# Fitting a minibinder to a UpxY family antiterminator

The surface covered by this binder was a patch of aliphatic and aromatic side chains, spread over strands, loops and a helix, with charged residues alongside. It belonged to a UpxY family transcription antiterminator from Mucilaginibacter, and the sequence used may be a single domain of that protein. All the structures and binding outcomes here were predicted by computer, and none was measured.

Target sequence: MKNAVIIKPTPANWMVVYTRSRFEKKIDRTLNDNHITSFCPVIKSLKKWADRNKMIETPLFPSYVFVKANTGEQLKVKQVPGVINFVSYGGKPVVLNDTEIERIKSIVDNYSEVELMSIQNLNIGNRVKIKDGLLYNYQGVVTQIMGKTILMTIEQLNCVLTVKVNVDQICLNVAS

Starting binder, 78 residues: QDLTELLAEFPEKFNSENGSLFLLLRMMYQRAQRKYEEAKKKAEDDGDDDEELEEAKRKFERMQSVILKIIIDILSDQ

Predicted complex (target, then binder):
Amino acid sequence: MKNAVIIKPTPANWMVVYTRSRFEKKIDRTLNDNHITSFCPVIKSLKKWADRNKMIETPLFPSYVFVKANTGEQLKVKQVPGVINFVSYGGKPVVLNDTEIERIKSIVDNYSEVELMSIQNLNIGNRVKIKDGLLYNYQGVVTQIMGKTILMTIEQLNCVLTVKVNVDQICLNVAS
Amino acid sequence: QDLTELLAEFPEKFNSENGSLFLLLRMMYQRAQRKYEEAKKKAEDDGDDDEELEEAKRKFERMQSVILKIIIDILSDQ
């Protein structure tokens, strides 16, 4: 017969909640106020407001908040206004490991949004560099042109990815 | 090959260490795509110049760019 029961805390796991639009920061604040670890990555962007520029923070993943919660805390999370449900697959919340969360955090640290002029003479086979957005400074070759949208490879890796990019976000690279 | 197909094939081609992240990214992308397509259909029924359509388009394109950045960062670590 056990006279002492050691109650171990249930392990907390990183999960994701799907939220009502524009509730992300409120939910993040509410969770942290209730001592539940949460992470709402935001980006800073310059927005024209009336006749001046204003720096605003918007969620990197609109309608999503990352939450580190155990089973008991999950019930509390679901009761927070604006939380719709845990992002789930096969009836279970998707669980992220620490490495996966750190990758997401590093995107925030390196995110930059810059608008540049469009390219005038774009052809299939041209080498281009992405001059705007999260893929800034990545390079590749145009494989297909679809109006103002292109498909291009990304060459800075050991494999080739085909991505869809707006022509306004790229510039031609001069071979050298 | 579109991003949905890439996200479905990516875990098989690479270490499963990031399998849950790729599943999440695929789900996020498919939802953003669906939201954009729904906004496009609504604008066709109600007319153009819908501010809701432009916001949905911006959200979809941002999600696309974020997902690609994550994939590229994962590949660059290998």

The binder had three helices, and the second and third made most of the contacts. In each round, a script made substitutions in the parent, meaning the best design so far. Below, "position" always refers to the binder.

Round 1. The first substitution was L to I at position 6, where the first helix rested against target L161. Predicted binding stayed about the same, so the starting design remained the parent. The isoleucine found no steady partner, and a salt bridge from binder E55 to target R22 also disappeared, suggesting that neither contact was essential.

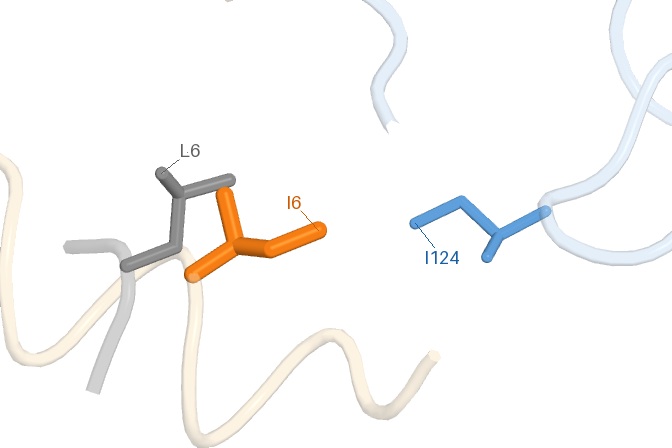
L to I at position 6 near target I124, with the old binder overlaid on the new pose, the old side chain gray, the new one orange and the target residue blue. In every panel, a dashed line is a polar contact in that particular model; the text goes by what most predictions agree on, which may be fewer bonds.

Round 2. E to K at position 17 reversed the charge of a loop residue whose backbone hydrogen-bonded to target N97. The modelled interaction hardly changed, and the parent was kept. Lysine made the same bond, as one might expect of a contact that uses the main chain.

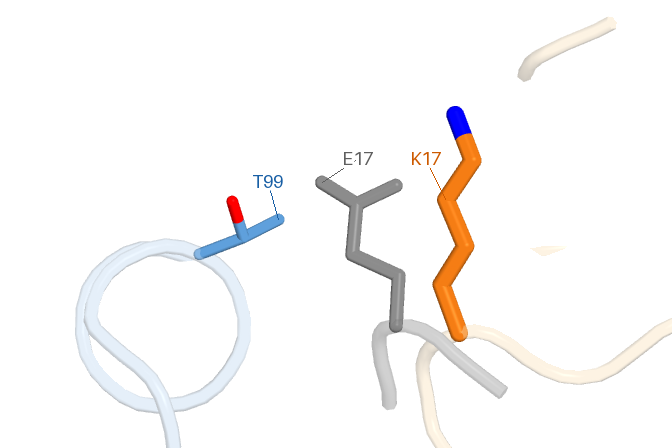
E to K at position 17, shown with target T99.

Round 3. Q to A at position 1 came with D to P at position 73. The glutamine had grazed target T162, and the aspartate had brushed target R103, S106, I107 and Y138. Predicted binding was little altered, and neither substitution was retained. Alanine had no lasting contact, proline just reached target Y138, and binder D77 lost its salt bridge to target R103. Proline usually disrupts helices, but may have been tolerated so near the chain's end.

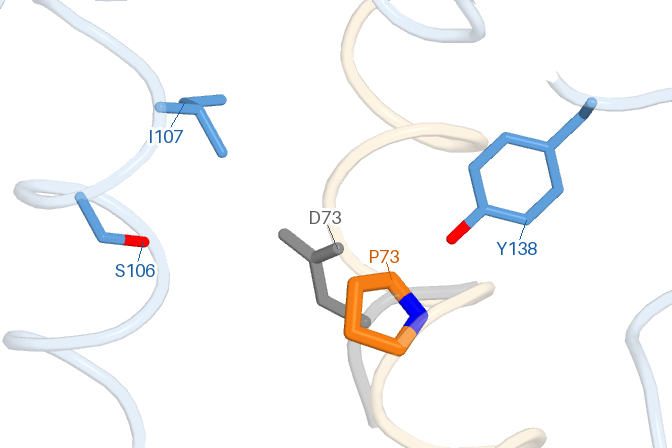
D to P at position 73, with target S106, I107 and Y138.

Round 4. This round paired R to K at position 31, which lay against target Y18, with D to Q at position 73, the lightly engaged aspartate. The modelled interaction held level, leaving the parent in place. Lysine still met target Y18, while glutamine leaned on target R103 and hydrogen-bonded to target S106. An exposed hydrogen bond competes with water, which may explain the lack of gain.

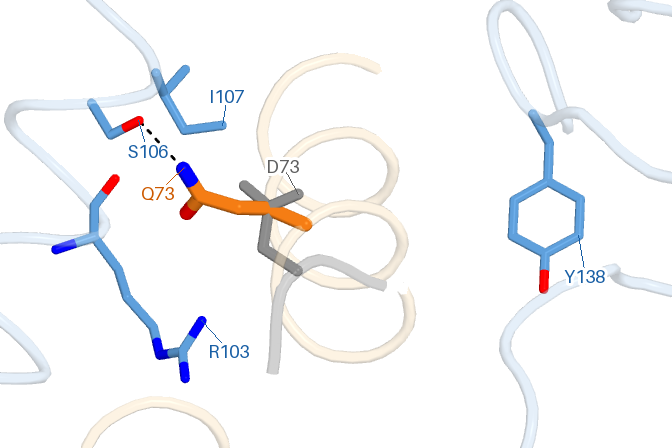
D to Q at position 73, among target R103, S106, I107 and Y138.

Round 5. The third helix received S to I at position 65 and I to E at position 74, where the old residues had touched target L134 and R103, respectively. Predicted binding was about equal to the parent's, and the pair was dropped. Glutamate formed a salt bridge with target R103, but the new isoleucine had no consistent partner. Gains and losses may have offset each other.

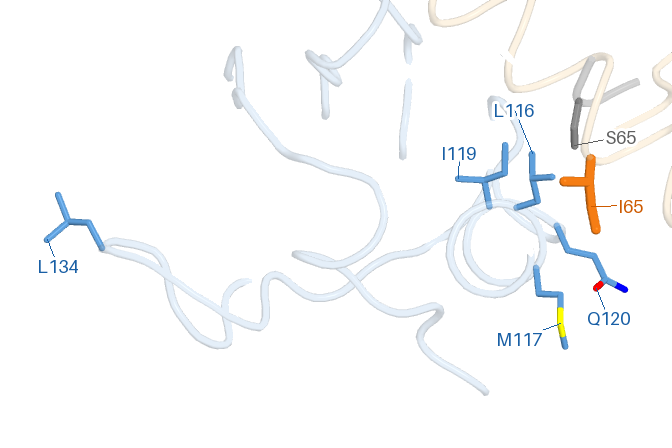
S to I at position 65, with target L116, I119 and L134.

Round 6. R to Y at position 31 replaced the arginine beside target Y18, and D to S at position 77 replaced a salt-bridge partner of target R103. There was no clear change in predicted binding, so the parent stood. In a shifted pose, the tyrosine both packed against target Y18 and hydrogen-bonded to it, while serine only skimmed target R103. The separate effects could not be untangled.

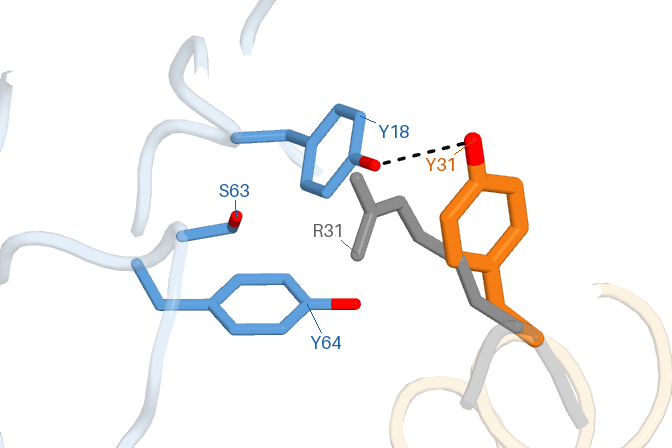
R to Y at position 31, beside target Y18, S63 and Y64.

Round 7. S to V at position 65 changed only the serine lying against target L134. The modelled interaction remained much as it was, and valine was not adopted. Like isoleucine before it, it made no stable contact. Extra hydrophobic surface probably offered little without something to bury it against.

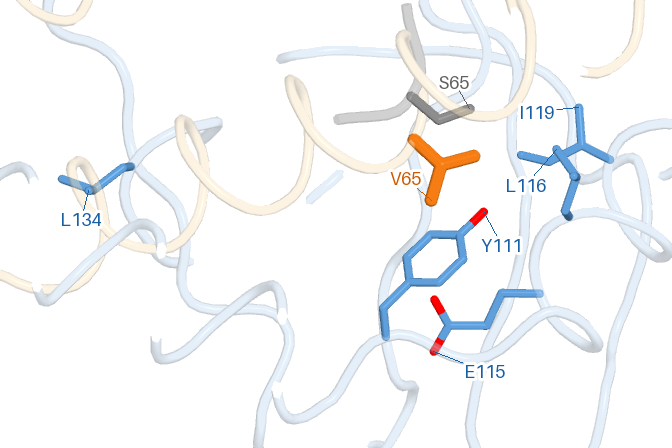
S to V at position 65, with target Y111, L116, I119 and L134.

Round 8. R to M at position 31 removed the charge from the side chain resting on target Y18. Predicted binding held steady, and the parent stayed. Methionine lay against the same ring, as lysine and tyrosine had, so this contact apparently did not need a positive charge.

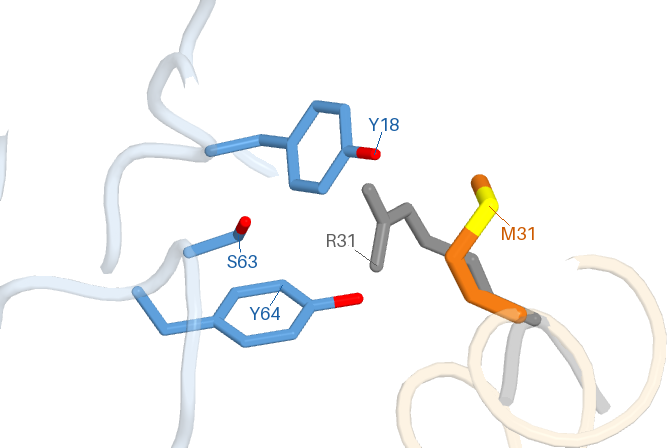
R to M at position 31, near target Y18, S63 and Y64.

Round 9. K to L at position 69 replaced a third-helix lysine that leaned on target I107 and L134. The modelled interaction got stronger, and this design became the parent. Leucine settled against target I107, Y111 and I119, a nonpolar cluster that probably suited it better than a charged side chain. The pose also shifted, so the benefit may not have been purely local. Binder R31 gained contacts with target S63 and Y64, binder R58 reached target E113, and binder L6 left target L161.

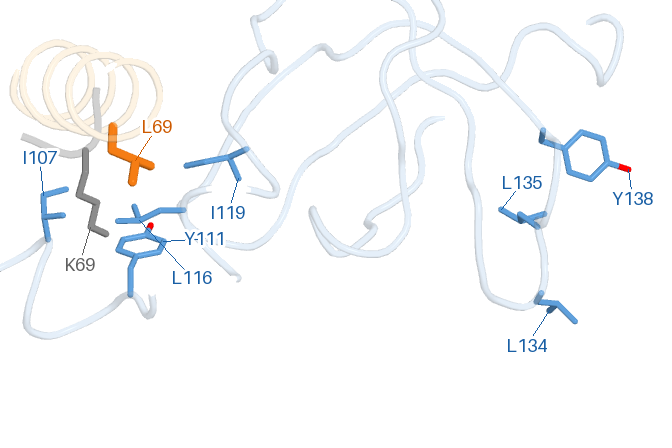
K to L at position 69, among target I107, Y111, I119 and L134.

Round 10. L to V at position 24 was combined with L to I at position 69. The first leucine had sat against target V16, F66 and L96, and the second against target I107, Y111 and I119. Predicted binding was essentially unchanged, and both leucines stayed. Isoleucine kept the same partners, while the smaller valine touched target V16 and V94. Both sites seemed to accept some variety in aliphatic shape.

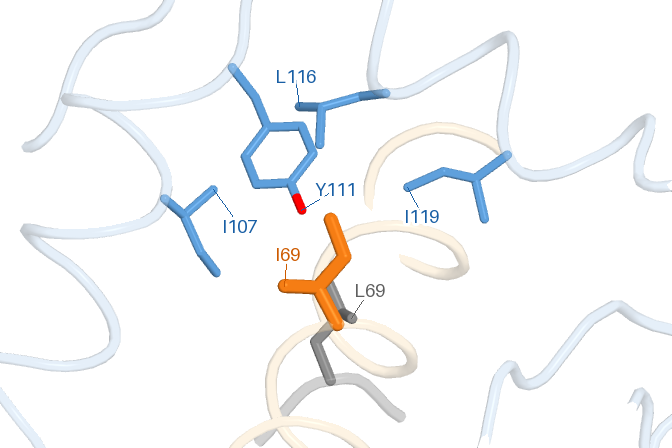
L to I at position 69, with target I107, Y111, L116 and I119.

Round 11. The substitution was R to T at position 62. In the parent, this arginine lay along target I43, L60 and L116, hydrogen-bonded to the backbone of target P59 and formed a salt bridge with target E113. Predicted binding was weaker, so arginine was retained. Threonine made only glancing contacts, probably because it lacked both the reach to cover the nonpolar residues and the charge to pair with the glutamate.

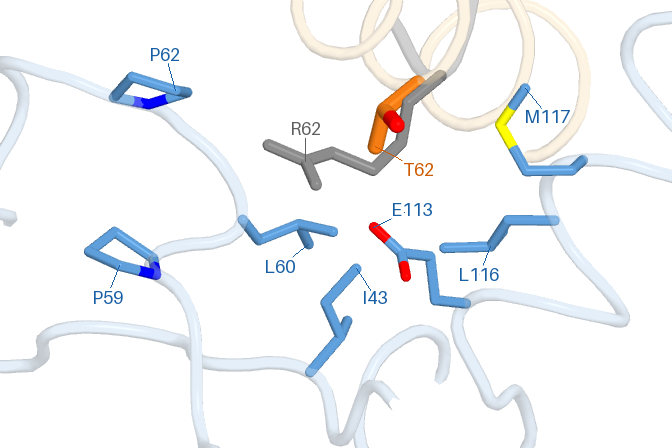
R to T at position 62, with target I43, P59, L60, E113 and L116.

Round 12. E to K at position 17 returned, now with L to I at position 24. The glutamate's backbone had bonded to target N97, and the leucine had contacted target V16, F66 and L96. The modelled interaction was about as strong as before, and the parent carried on. The backbone bond survived, and isoleucine met target V16, V87 and V94, again suggesting an accommodating hydrophobic patch.

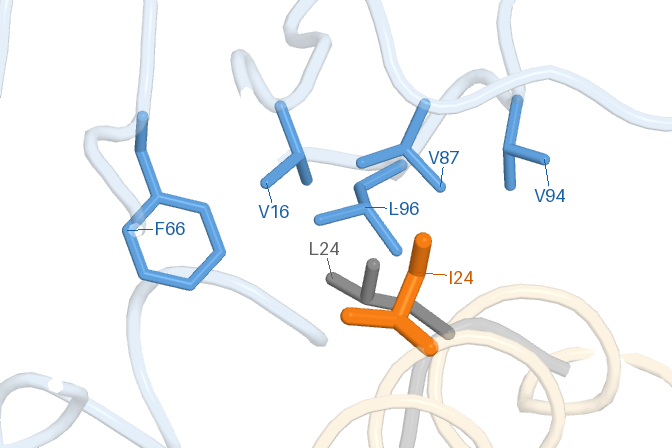
L to I at position 24, among target V16, F66, V87, V94 and L96.

Round 13. E to R at position 17, the loop residue bonded to target N97, accompanied I to L at position 72, which had no regular partner in this parent. Predicted binding scarcely moved, and neither was kept. Arginine preserved the backbone bond and leucine remained unengaged, so the target probably saw much the same surface.

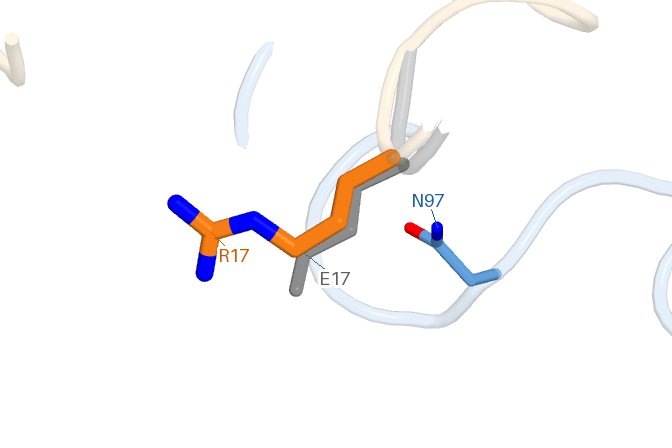
E to R at position 17, next to target N97.

Round 14. N to R at position 18 and D to N at position 73 both altered partners of target R103, which had a hydrogen bond with the asparagine and a salt bridge with the aspartate. Together they made the modelled interaction weaker and were discarded. The new arginine had no steady contact, and binder N73 made a backbone hydrogen bond to target R103 in place of the salt bridge. Adding positive charge and removing negative charge near an arginine was plausibly unfavorable, though neither substitution could be blamed alone.

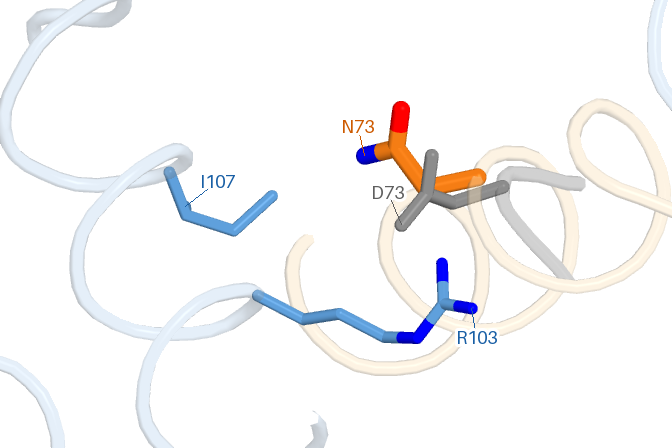
D to N at position 73, with target R103 and I107.

Round 15. S to T at position 65 was joined by I to Y at position 72. The serine had touched target L116 and hydrogen-bonded to its backbone, while the isoleucine had no firm contact. Predicted binding came out about even, and the parent remained. Threonine lay against target I119 and Q120, and tyrosine reached target M146. These additions may only have balanced lost contacts, including the serine's bond.

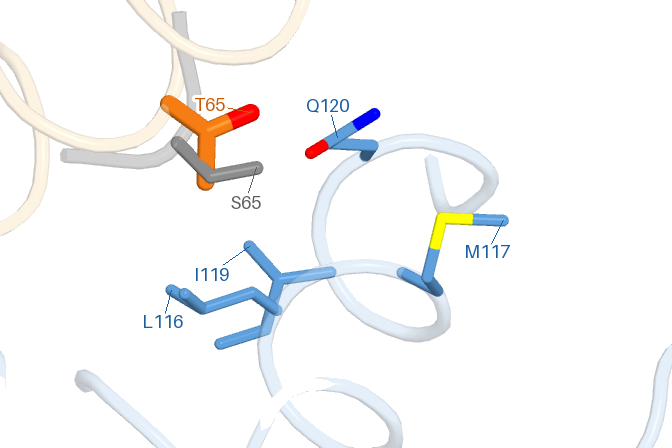
S to T at position 65, near target L116, M117, I119 and Q120.

Round 16. Next came L to N at position 21 and S to F at position 65. The leucine had rested on target E100 and I104, with a backbone hydrogen bond to the former, and the serine had sat against target L116. Predicted binding was far weaker, and the pair was rejected. The binder could not be placed reliably, so no new contacts could explain the result. Losing a nonpolar contact, crowding the interface with a large ring, or both could have been responsible.

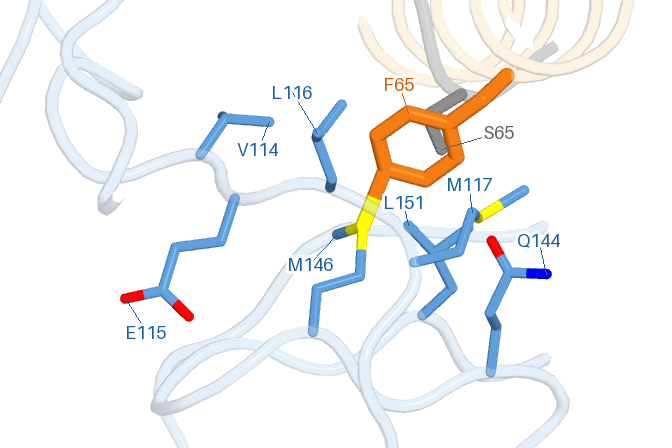
S to F at position 65, drawn with target V114, E115, L116 and M117.

Round 17. N to Y at position 18 changed the loop residue hydrogen-bonded to target R103, and L to Q at position 23 changed one lying against target Y89. Predicted binding was stronger, and both passed into a new parent. Tyrosine kept a hydrogen bond to target R103 and also packed along target T99, E100 and R103, while glutamine still touched target Y89. As the pose shifted, binder S20 regained a backbone bond to target E100 and binder L24 returned to target V87. The ring's added packing was a plausible cause, but neither substitution was tested alone.

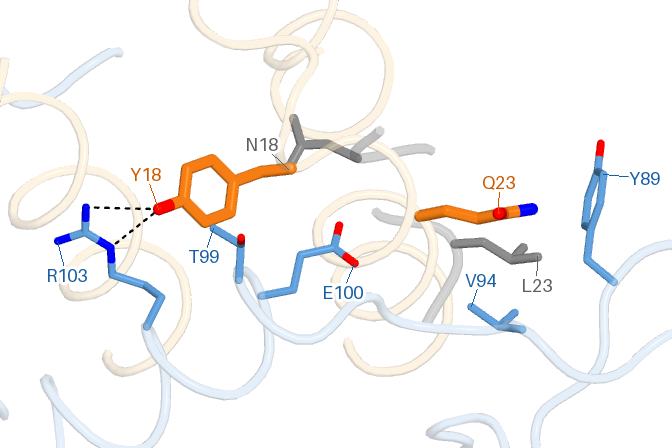
N to Y at position 18 and L to Q at position 23, with target Y89, V94, T99, E100 and R103.

Round 18. The second helix received R to Q at position 31 and K to L at position 35. The arginine had leaned on target Y18 and hydrogen-bonded to target Y64, while the lysine had only grazed target Y18. The modelled interaction showed no real change, and the parent was kept. Both new residues made only faint contact, suggesting that this edge of the interface contributed little.

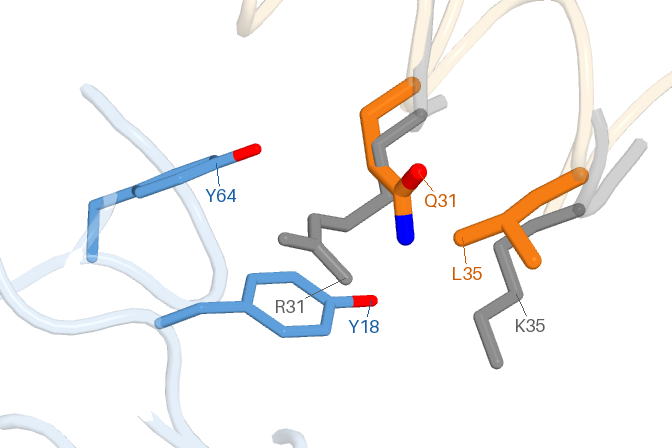
R to Q at position 31 and K to L at position 35, near target Y18 and Y64.

The best design overall was the one from round 17, with stronger predicted binding than the start and a confidently modelled interface. It carried N to Y at position 18, L to Q at position 23 and K to L at position 69.

Final binder: QDLTELLAEFPEKFNSEYGSLFQLLRMMYQRAQRKYEEAKKKAEDDGDDDEELEEAKRKFERMQSVILLIIIDILSDQ

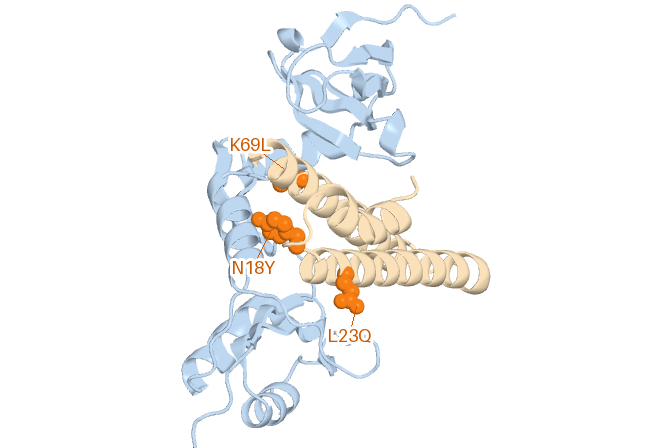
The whole final complex, with the target pale blue, the binder pale orange and the side chains that differ from the start as orange spheres.

For this target, the predictions favored a hydrophobic center. Position 69 did best with an aliphatic residue facing target Y111 and I119: leucine improved on lysine, and isoleucine was tolerated. Position 24 accepted leucine, isoleucine or valine against target V16 and its neighbors. Binder L25, M28, M63, V66 and I70 covered target F61 in the final model, although their importance was never tested by substitution.

Around that center, the predictions favored side chains that combined packing with polar bonds. These were a long, positive arginine at position 62, reaching target P59 and E113, and a tyrosine at position 18 beside target R103, introduced together with glutamine at position 23. Aspartates at positions 73 and 77 complemented the charge of target R103. Positions 17, 31 and 72 were permissive, with no replacement bringing a clear predicted gain.

The models argued against shortening position 62 to threonine, against making positions 18 and 73 jointly more positive, and most strongly against combining asparagine at position 21 with phenylalanine at position 65. The safer predicted choice was to keep leucine at position 21 and a small residue at position 65.